Researcher: The target is an RNA-binding S4 domain-containing protein from Sphingomonas, possibly shown here as a single domain. S4 domains are small modules best known for binding RNA. The binder is a nanobody, and both chains are numbered sequentially from their first residue.
Target sequence: MADTTLRLDQFLCFARFARTRSIAQALIGEGHIRLDGRAIHKSSAQVKVGSVLGLPVGGQVRVVRVEAIPDRRGPAPEAQACYRDLV
Starting nanobody: QVQLQESGGGLVQAGGSLRLSCTASGRISGILLMGWFRQAPGKDREFVAAISKKGRTTDNAGSVKGRFTISRDNAKNTVYLQMNSLKPEDTAVYYCAAIARLSEASPTVEFYWGQGTQVTVSS
What does the site look like?

Modeller: It mixes greasy and charged surface. The target's Val52, Val61, Val63, Leu86 and Val87 offer hydrophobic patches, with Arg34, Arg65 and Arg84 among them. In the starting model, the binder's Leu33, Phe37 and Phe47 cover part of the greasy surface. From CDR3, Val109 sits on Val61 and Val63, Phe111 packs around Arg34, Asp36, Gly37 and Val52, and Glu110 pairs with Arg34. All of this is modelled: the structures are predictions, and every effect on binding comes from a computed interface score, not from a laboratory measurement.

Researcher: Trial 1 makes the mutation Leu32Phe in CDR1. What does a larger, aromatic side chain do there?

Modeller: Predicted binding is weaker, so the starting nanobody remains the working design. Leu32 only grazes the target's Val87, while Phe32 packs on both Val63 and Val87. Elsewhere, though, the binder's Ser52 loses Val87, Arg56 loses its hydrogen bond to the backbone of Asp85, and Thr58 loses Arg84. Perhaps the bulkier ring fits only at the expense of its neighbors.

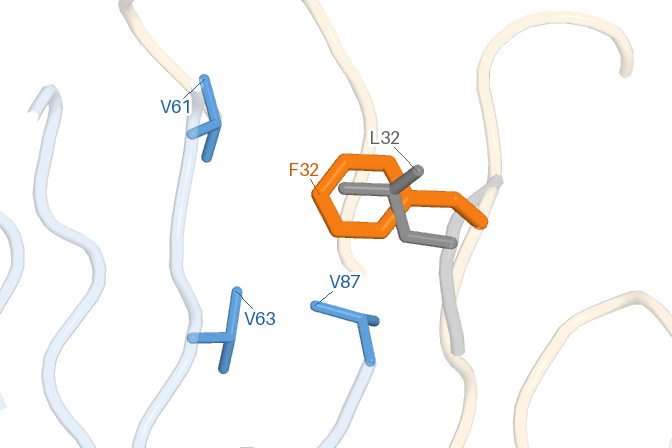
Close-up of Leu32Phe, with the old side chain gray, the new one orange, and the target's Val61, Val63 and Val87 blue. Only one of the repeated predictions is pictured each time, with dashes for its possible hydrogen bonds; some don't hold up in repeat predictions, and the text doesn't count them.

Researcher: Trial 2 is Arg56Thr in CDR2, replacing a long, positive side chain with a short, neutral one. What follows?

Modeller: The calculation sees no real difference, and the working design is unchanged. Arg56 hydrogen-bonds to the backbone of the target's Asp85 but also lies near Arg84, another positive charge. Thr56 has no steady contact. Losing a useful bond and an unfavorable charge pairing together may roughly cancel out. The binder's Asp59 also gains a salt bridge with Arg65, while Phe47, Ser52 and Thr58 each lose a contact.

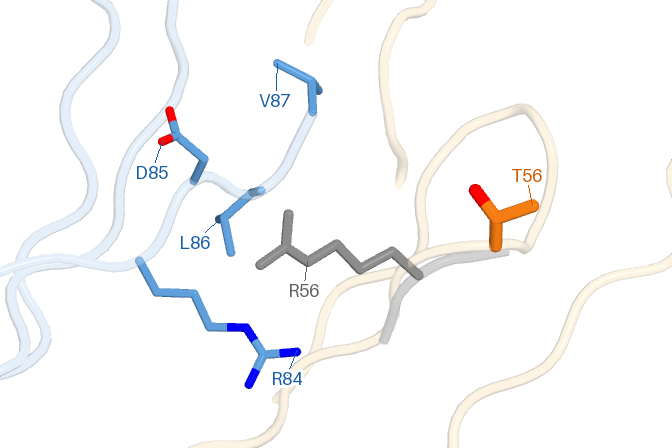
Close-up of Arg56Thr near the target's Arg84, Asp85, Leu86 and Val87.

Researcher: Trial 3 trims a CDR3 residue with Pro107Ala. Does it matter?

Modeller: Not by this calculation, which rates the two about equal; the proline stays. Pro107 lightly touches the target's Pro56 and Val61, whereas Ala107 packs on Pro56, Gly59 and Gln60. Both side chains are small and nonpolar, which may be why the exchange counts for little.

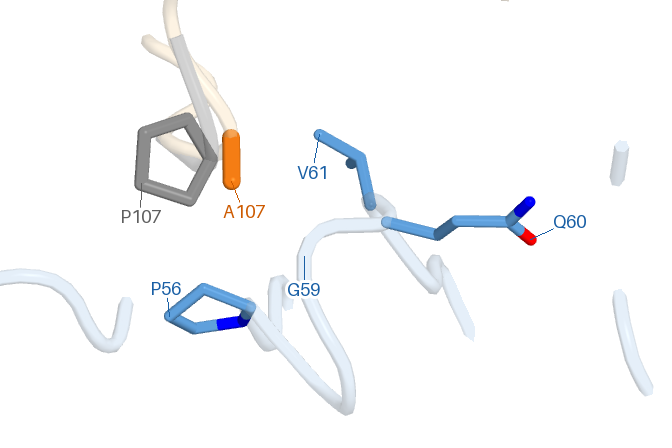
Close-up of Pro107Ala beside the target's Pro56, Gly59, Gln60 and Val61.

Researcher: Trial 4 is Thr57Lys, which puts a long, positive side chain into CDR2. How does it fare?

Modeller: It is favored by the calculation and becomes the working design. Thr57 has no steady contact, but Lys57 hydrogen-bonds to the backbone of the target's Asp85 and packs on Leu86. Its length probably lets it reach what threonine cannot. The binder's Asp59 also gains a salt bridge with Arg65, though it now lies near the like-charged Glu67. Arg56 gives up its own bond to Asp85, so Lys57 partly takes over an existing role.

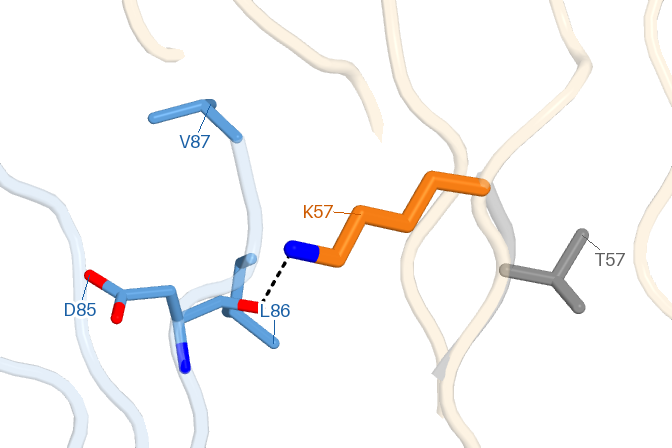
Close-up of Thr57Lys, with the old binder laid onto the new pose and the target's Asp85, Leu86 and Val87 drawn.

Researcher: Trial 5 tries a lysine in CDR1 instead, with Leu33Lys. What happens there?

Modeller: The modelled interface deteriorates badly, and Leu33 is kept. Leu33 packs on the target's Val63, Leu86 and Val87. Lys33 keeps all three and even adds hydrogen bonds to the backbone of Leu86 and Val87. A likely cost is placing a charge against such a greasy patch. The binder's Lys57 also loses its bond to Asp85, and Asp59 its salt bridge with Arg65.

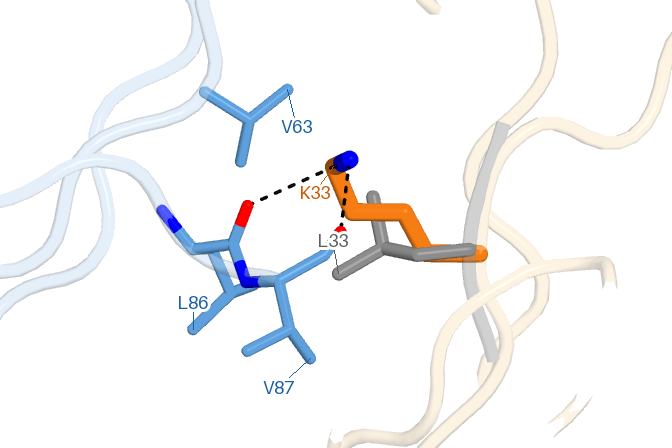
Close-up of Leu33Lys against the target's Val63, Leu86 and Val87.

Researcher: Trial 6 turns to CDR3 with Val109Asn, a polar residue for a greasy one. What is the effect?

Modeller: Predicted binding is essentially level, so valine stays. Val109 packs on the target's Val61. Asn109 keeps that contact, adds Gly54, and its backbone hydrogen-bonds to Arg34. Against this, the binder's Thr108 loses its hydrogen bond to His32 and Leu33 loses Val63. The gains and losses may offset each other.

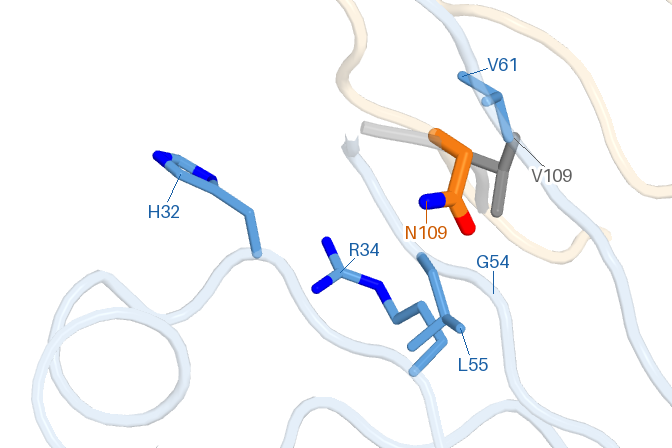
Close-up of Val109Asn among the target's His32, Arg34, Gly54, Leu55 and Val61.

Researcher: Trial 7 is Asp59Tyr in CDR2, an aromatic ring in place of an acid. Is that tolerated?

Modeller: It is disfavored by the calculation, and the aspartate remains. In the working design, Asp59 forms salt bridges with the target's Arg65 and Arg84, despite lying near Glu67. Tyr59 still packs on Arg84 and Leu86 and gains a hydrogen bond to the backbone of Leu86, but it carries no negative charge for the two arginines. That loss is the simplest explanation, although the binder's Lys57 and Asn60 each drop a hydrogen bond too.

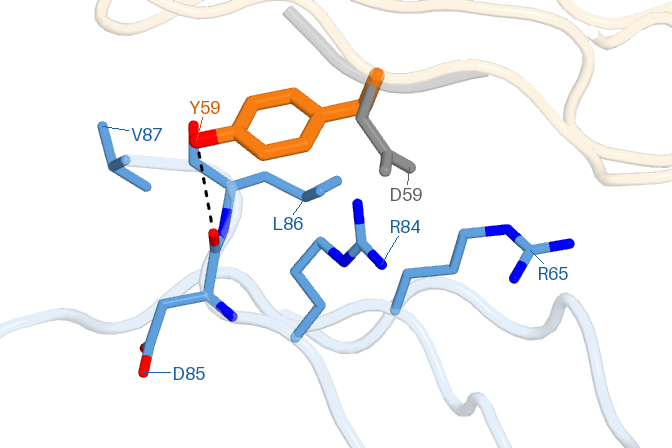
Close-up of Asp59Tyr near the target's Arg65, Arg84, Asp85, Leu86 and Val87.

Researcher: Trial 8 tests the same position with a purely greasy side chain, Asp59Ile. How does that compare?

Modeller: Here too the modelled interface deteriorates, and Asp59 stays. Ile59 packs on the target's Arg65, Arg84 and Leu86, so touching the surface is not the problem. What disappears is the pair of salt bridges, along with the hydrogen bond from the backbone of the binder's Asn60 to Arg65. As with tyrosine, the missing negative charge probably matters.

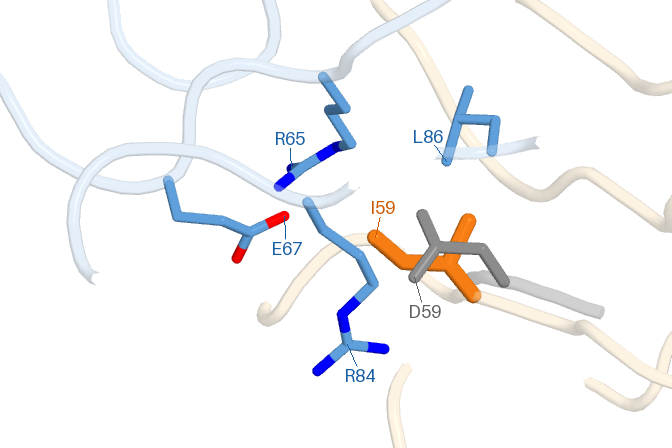
Close-up of Asp59Ile beside the target's Arg65, Glu67, Arg84 and Leu86.

Researcher: Trial 9 is Ser106Thr in CDR3, adding just one methyl group. Does the prediction respond?

Modeller: Hardly at all; the serine is retained. Ser106 skims the target's Val61, and Thr106 has no steady contact. The neighboring Pro107 picks up Gly59 and Gln60, without a noticeable benefit. A residue so loosely engaged probably has little influence.

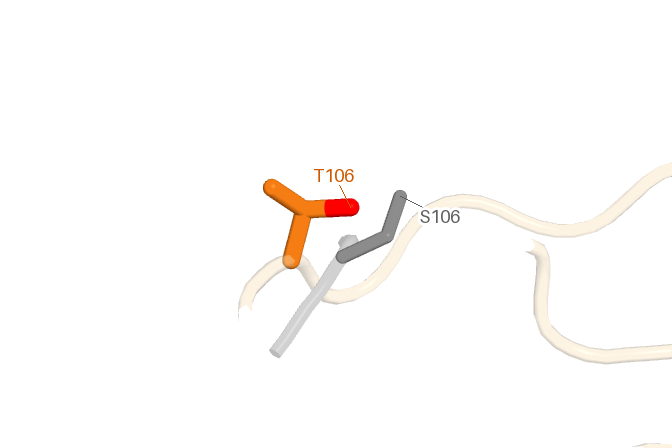
Close-up of Ser106Thr, with no target residue close enough to be drawn.

Researcher: Trial 10 adds a hydroxyl group to a CDR3 ring with Phe111Tyr. What does that do?

Modeller: Predicted binding is far weaker, and Phe111 is kept. The phenylalanine packs on the target's Arg34, Asp36, Gly37 and Val52. Tyr111 holds on to the first three but loses Val52. The added polar group may be unwelcome near that greasy residue, yet one lost contact does not fully account for so large a drop.

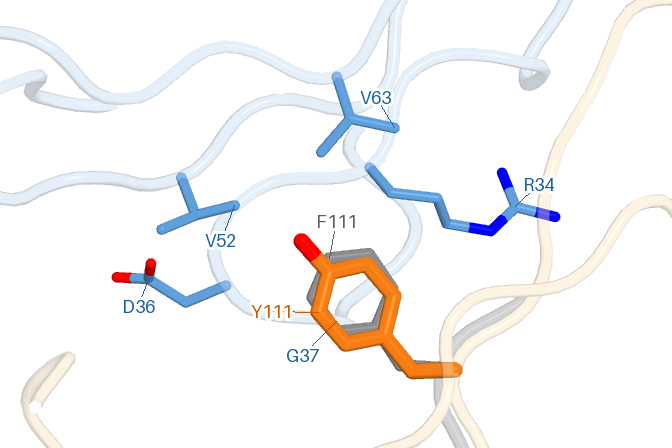
Close-up of Phe111Tyr with the target's Arg34, Asp36, Gly37, Val52 and Val63.

Researcher: Trial 11 changes the start of CDR1 with Ile28Thr. Is there an effect?

Modeller: None to speak of, and the isoleucine stays. Neither side chain has a steady contact with the target, which fits a position outside the working interface.

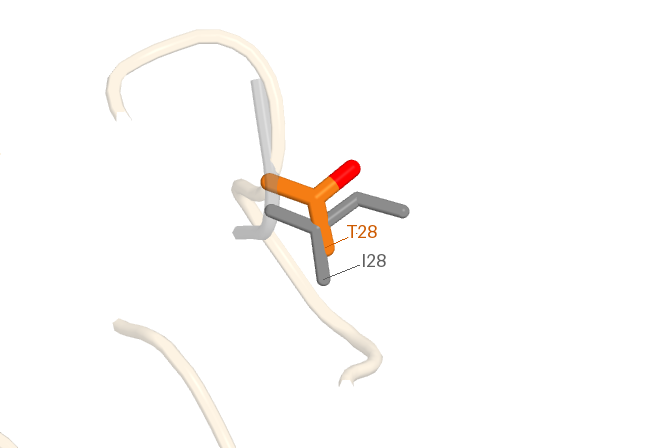
Close-up of Ile28Thr, with no target residue near enough to be drawn.

Researcher: Trial 12 is Ser52Asn in CDR2, a somewhat larger polar residue. What is the result?

Modeller: The modelled interface improves, and Asn52 joins Lys57 in the working design. Ser52 merely brushes the target's Leu86, whereas Asn52 packs on Val87. The extra size plausibly helps it reach. The binder's Leu33 loses its own contact with Val87, however, and Asp59 moves out of the neighborhood of Glu67, so the benefit cannot be pinned on the new contact alone.

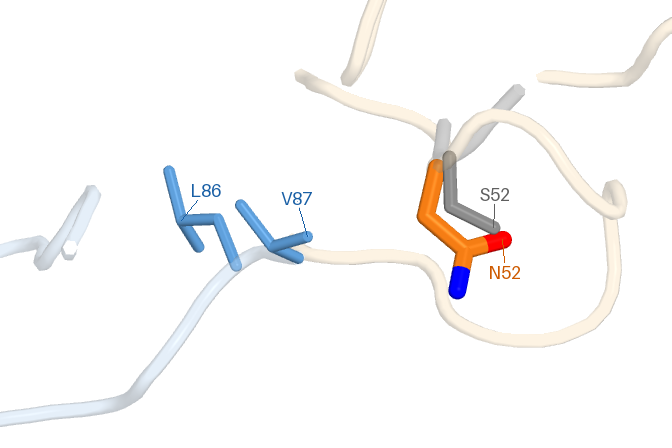
Close-up of Ser52Asn with the target's Leu86 and Val87.

Researcher: Trial 13 removes a charge from CDR3 with Glu110Ile. How much does the prediction depend on it?

Modeller: Very little: the two versions come out about even, and glutamate stays. Glu110 forms a salt bridge with the target's Arg34, while Ile110 only grazes that residue. One would expect losing the ion pair to cost something, and the contacts do not show what makes up for it.

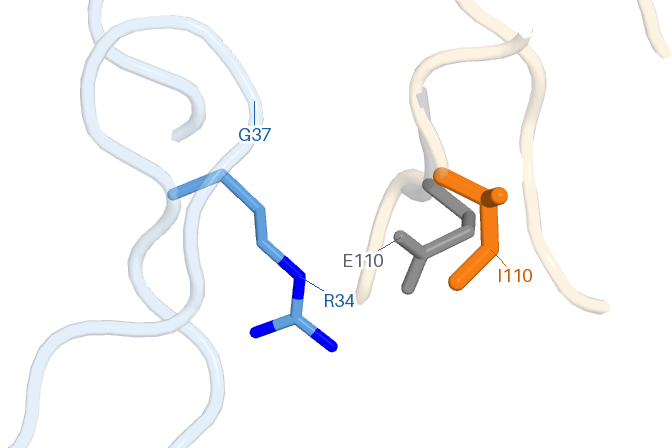
Close-up of Glu110Ile near the target's Arg34 and Gly37.

Researcher: Trial 14 returns to CDR1 with Leu32Gly, which removes the side chain altogether. What then?

Modeller: This is strongly disfavored by the calculation, so Leu32 remains. In the working design it packs on the target's Val87; Gly32 has no steady contact. The change also reaches further: the binder's Lys57 loses its bond to Asp85, Asp59 its salt bridge with Arg65, and Phe111 its contact with Asp36. Losing the greasy side chain is probably part of the cost.

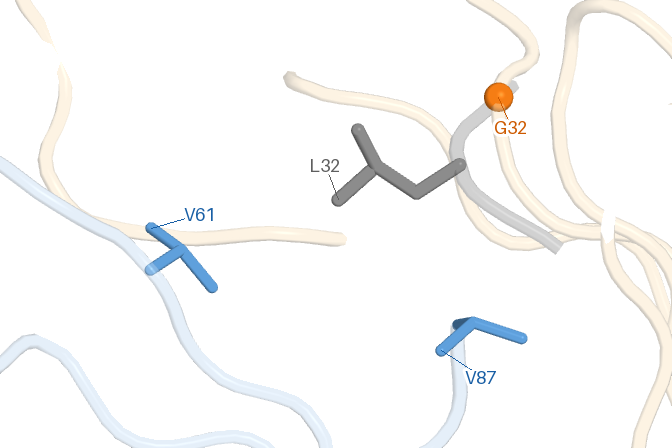
Close-up of Leu32Gly beside the target's Val61 and Val87.

Researcher: Trial 15 puts a small polar residue at a familiar CDR3 position, Phe111Ser. Can it stand in for the ring?

Modeller: Predicted binding is far weaker, and the phenylalanine stays. Phe111 packs on the target's Arg34, Asp36, Gly37 and Val52. With Ser111, the model no longer settles on a reliable placement, so its contacts cannot be read. Serine is too small and polar to replace the ring's greasy surface, which probably contributes.

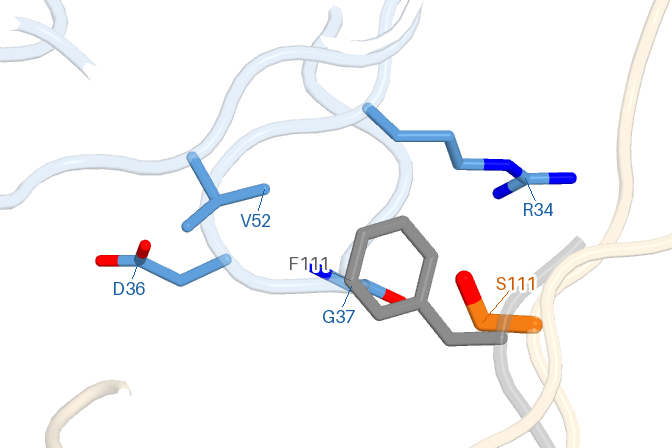
Close-up of Phe111Ser around the target's Arg34, Asp36, Gly37 and Val52.

Researcher: Trial 16 is Pro107Glu, bringing a negative charge to CDR3. Does charge change the picture?

Modeller: It makes no clear difference, and Pro107 is kept. The proline lightly touches the target's Pro56 and Val61; Glu107 packs on Pro56 and Gly59. Alanine was neutral here as well, so this spot seems tolerant of both size and charge.

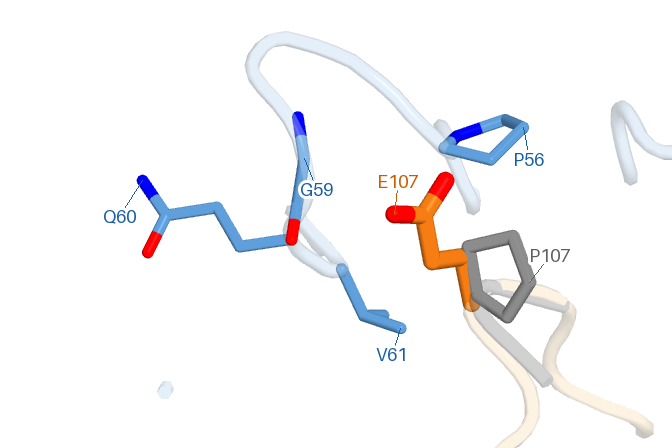
Close-up of Pro107Glu near the target's Pro56, Gly59, Gln60 and Val61.

Researcher: Trial 17 revisits another CDR3 position with Val109Tyr. What does a large aromatic residue with a hydroxyl group do?

Modeller: Predicted binding is stronger, and Tyr109 enters the working design. Val109 packs on the target's Gly54, Val61 and Val63. Tyr109 packs on His32, Arg34, Gly54, Pro56 and Val61, and its side chain hydrogen-bonds to the backbone of His32, Arg34 and Gly54. Size combined with polarity probably suits this mixed surface. The binder's Thr108 loses His32 and Ile99 loses Val63, evidently an affordable price.

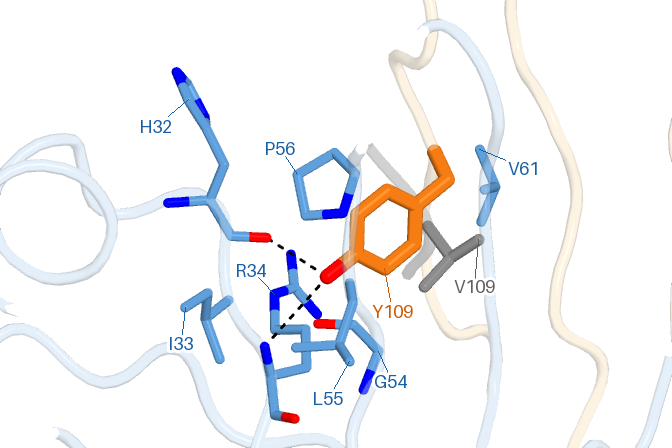
Close-up of Val109Tyr among the target's His32, Ile33, Arg34, Gly54, Leu55, Pro56 and Val61.

Researcher: Trial 18 places an acid in CDR1 with Leu32Glu. How does the site take it?

Modeller: The modelled interface deteriorates sharply, and leucine stays. Leu32 packs on the target's Val61 and Val87, while Glu32 barely reaches Val87. A charged side chain is a poor match for two valines. The binder's Asp44 gains a salt bridge with the target's Lys48, but that does not rescue the prediction.

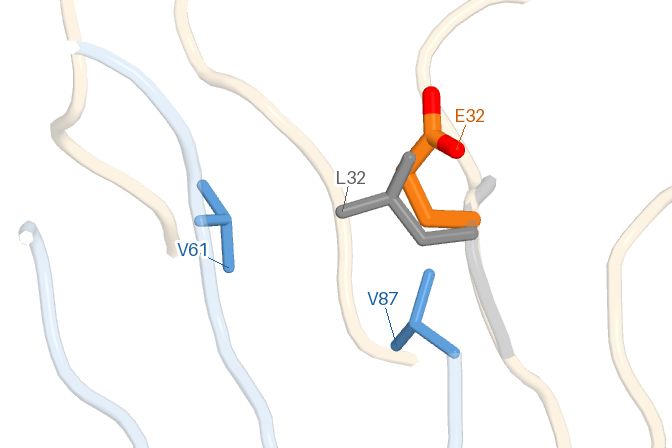
Close-up of Leu32Glu against the target's Val61 and Val87.

Researcher: Trial 19 is Phe111Leu, which stays greasy but gives up the ring. Is that enough?

Modeller: No, it is heavily disfavored by the calculation, and Phe111 is retained. The phenylalanine packs on the target's Arg34 and Gly37. With Leu111, no dependable placement emerges, so there are no contacts to compare. Being greasy does not seem sufficient here; the aromatic ring itself probably matters.

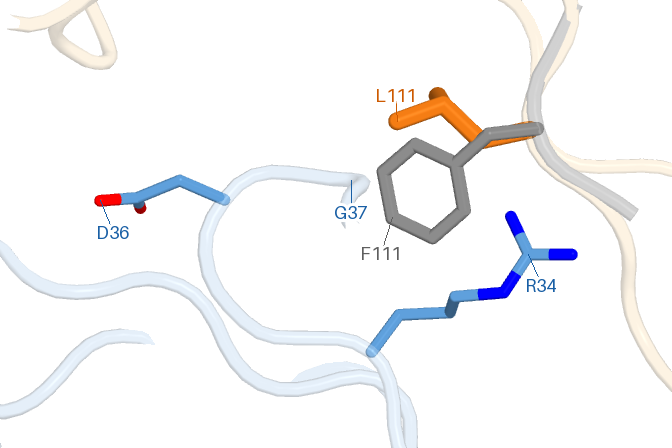
Close-up of Phe111Leu, with the variant laid onto the earlier design's pose and the target's Arg34, Asp36 and Gly37 drawn.

Researcher: Which design stands at the end?

Modeller: The one from trial 17, carrying Ser52Asn/Thr57Lys/Val109Tyr. Its predicted binding is far stronger than that of the starting nanobody, and its modelled interface is confident. Whether it binds in reality is unknown.
Final design: QVQLQESGGGLVQAGGSLRLSCTASGRISGILLMGWFRQAPGKDREFVAAINKKGRKTDNAGSVKGRFTISRDNAKNTVYLQMNSLKPEDTAVYYCAAIARLSEASPTYEFYWGQGTQVTVSS

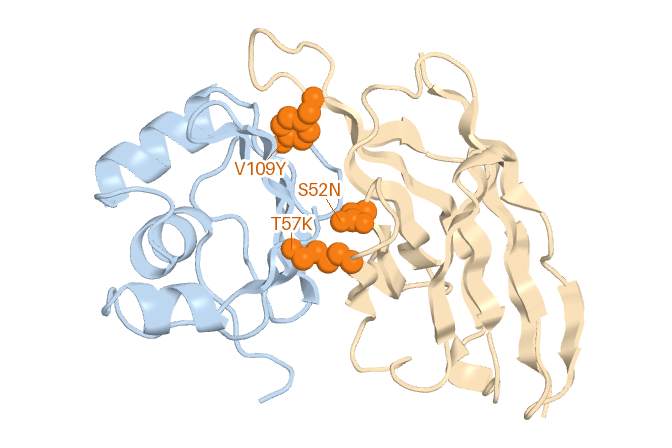
The whole final complex, with the target pale blue, the binder pale orange, and the side chains that differ from the start shown as orange spheres.

Researcher: What, then, does this target want from a binder?

Modeller: The predictions favor a greasy core with well-placed polar groups around it. At binder position 32, leucine suits the target's Val61 and Val87 better than phenylalanine, and much better than glycine or glutamate. Leucine at 33 is also preferred, with lysine a poor substitute. Position 111 is the most demanding: tyrosine, serine and leucine all fall far short of phenylalanine.

Around that core, the predictions favor a negative charge at 59, facing the target's Arg65 and Arg84, and a long lysine at 57 that can reach the backbone of Asp85. Asparagine at 52 helps, though less transparently. At 109, a large aromatic residue with a hydroxyl group is preferred, while valine and asparagine are about equal.

Positions 28, 106, 107 and 110 tolerated the mutations tried, as did 56 before Lys57 was present, so they look like freer places to vary. Phe37 and Phe47 also touch the site but were never tested. The main things to avoid are charge at 32 or 33, loss of the acid at 59, and any of the tested replacements for the ring at 111. Counting contacts is not enough, either: Lys33 gained hydrogen bonds and still fared far worse.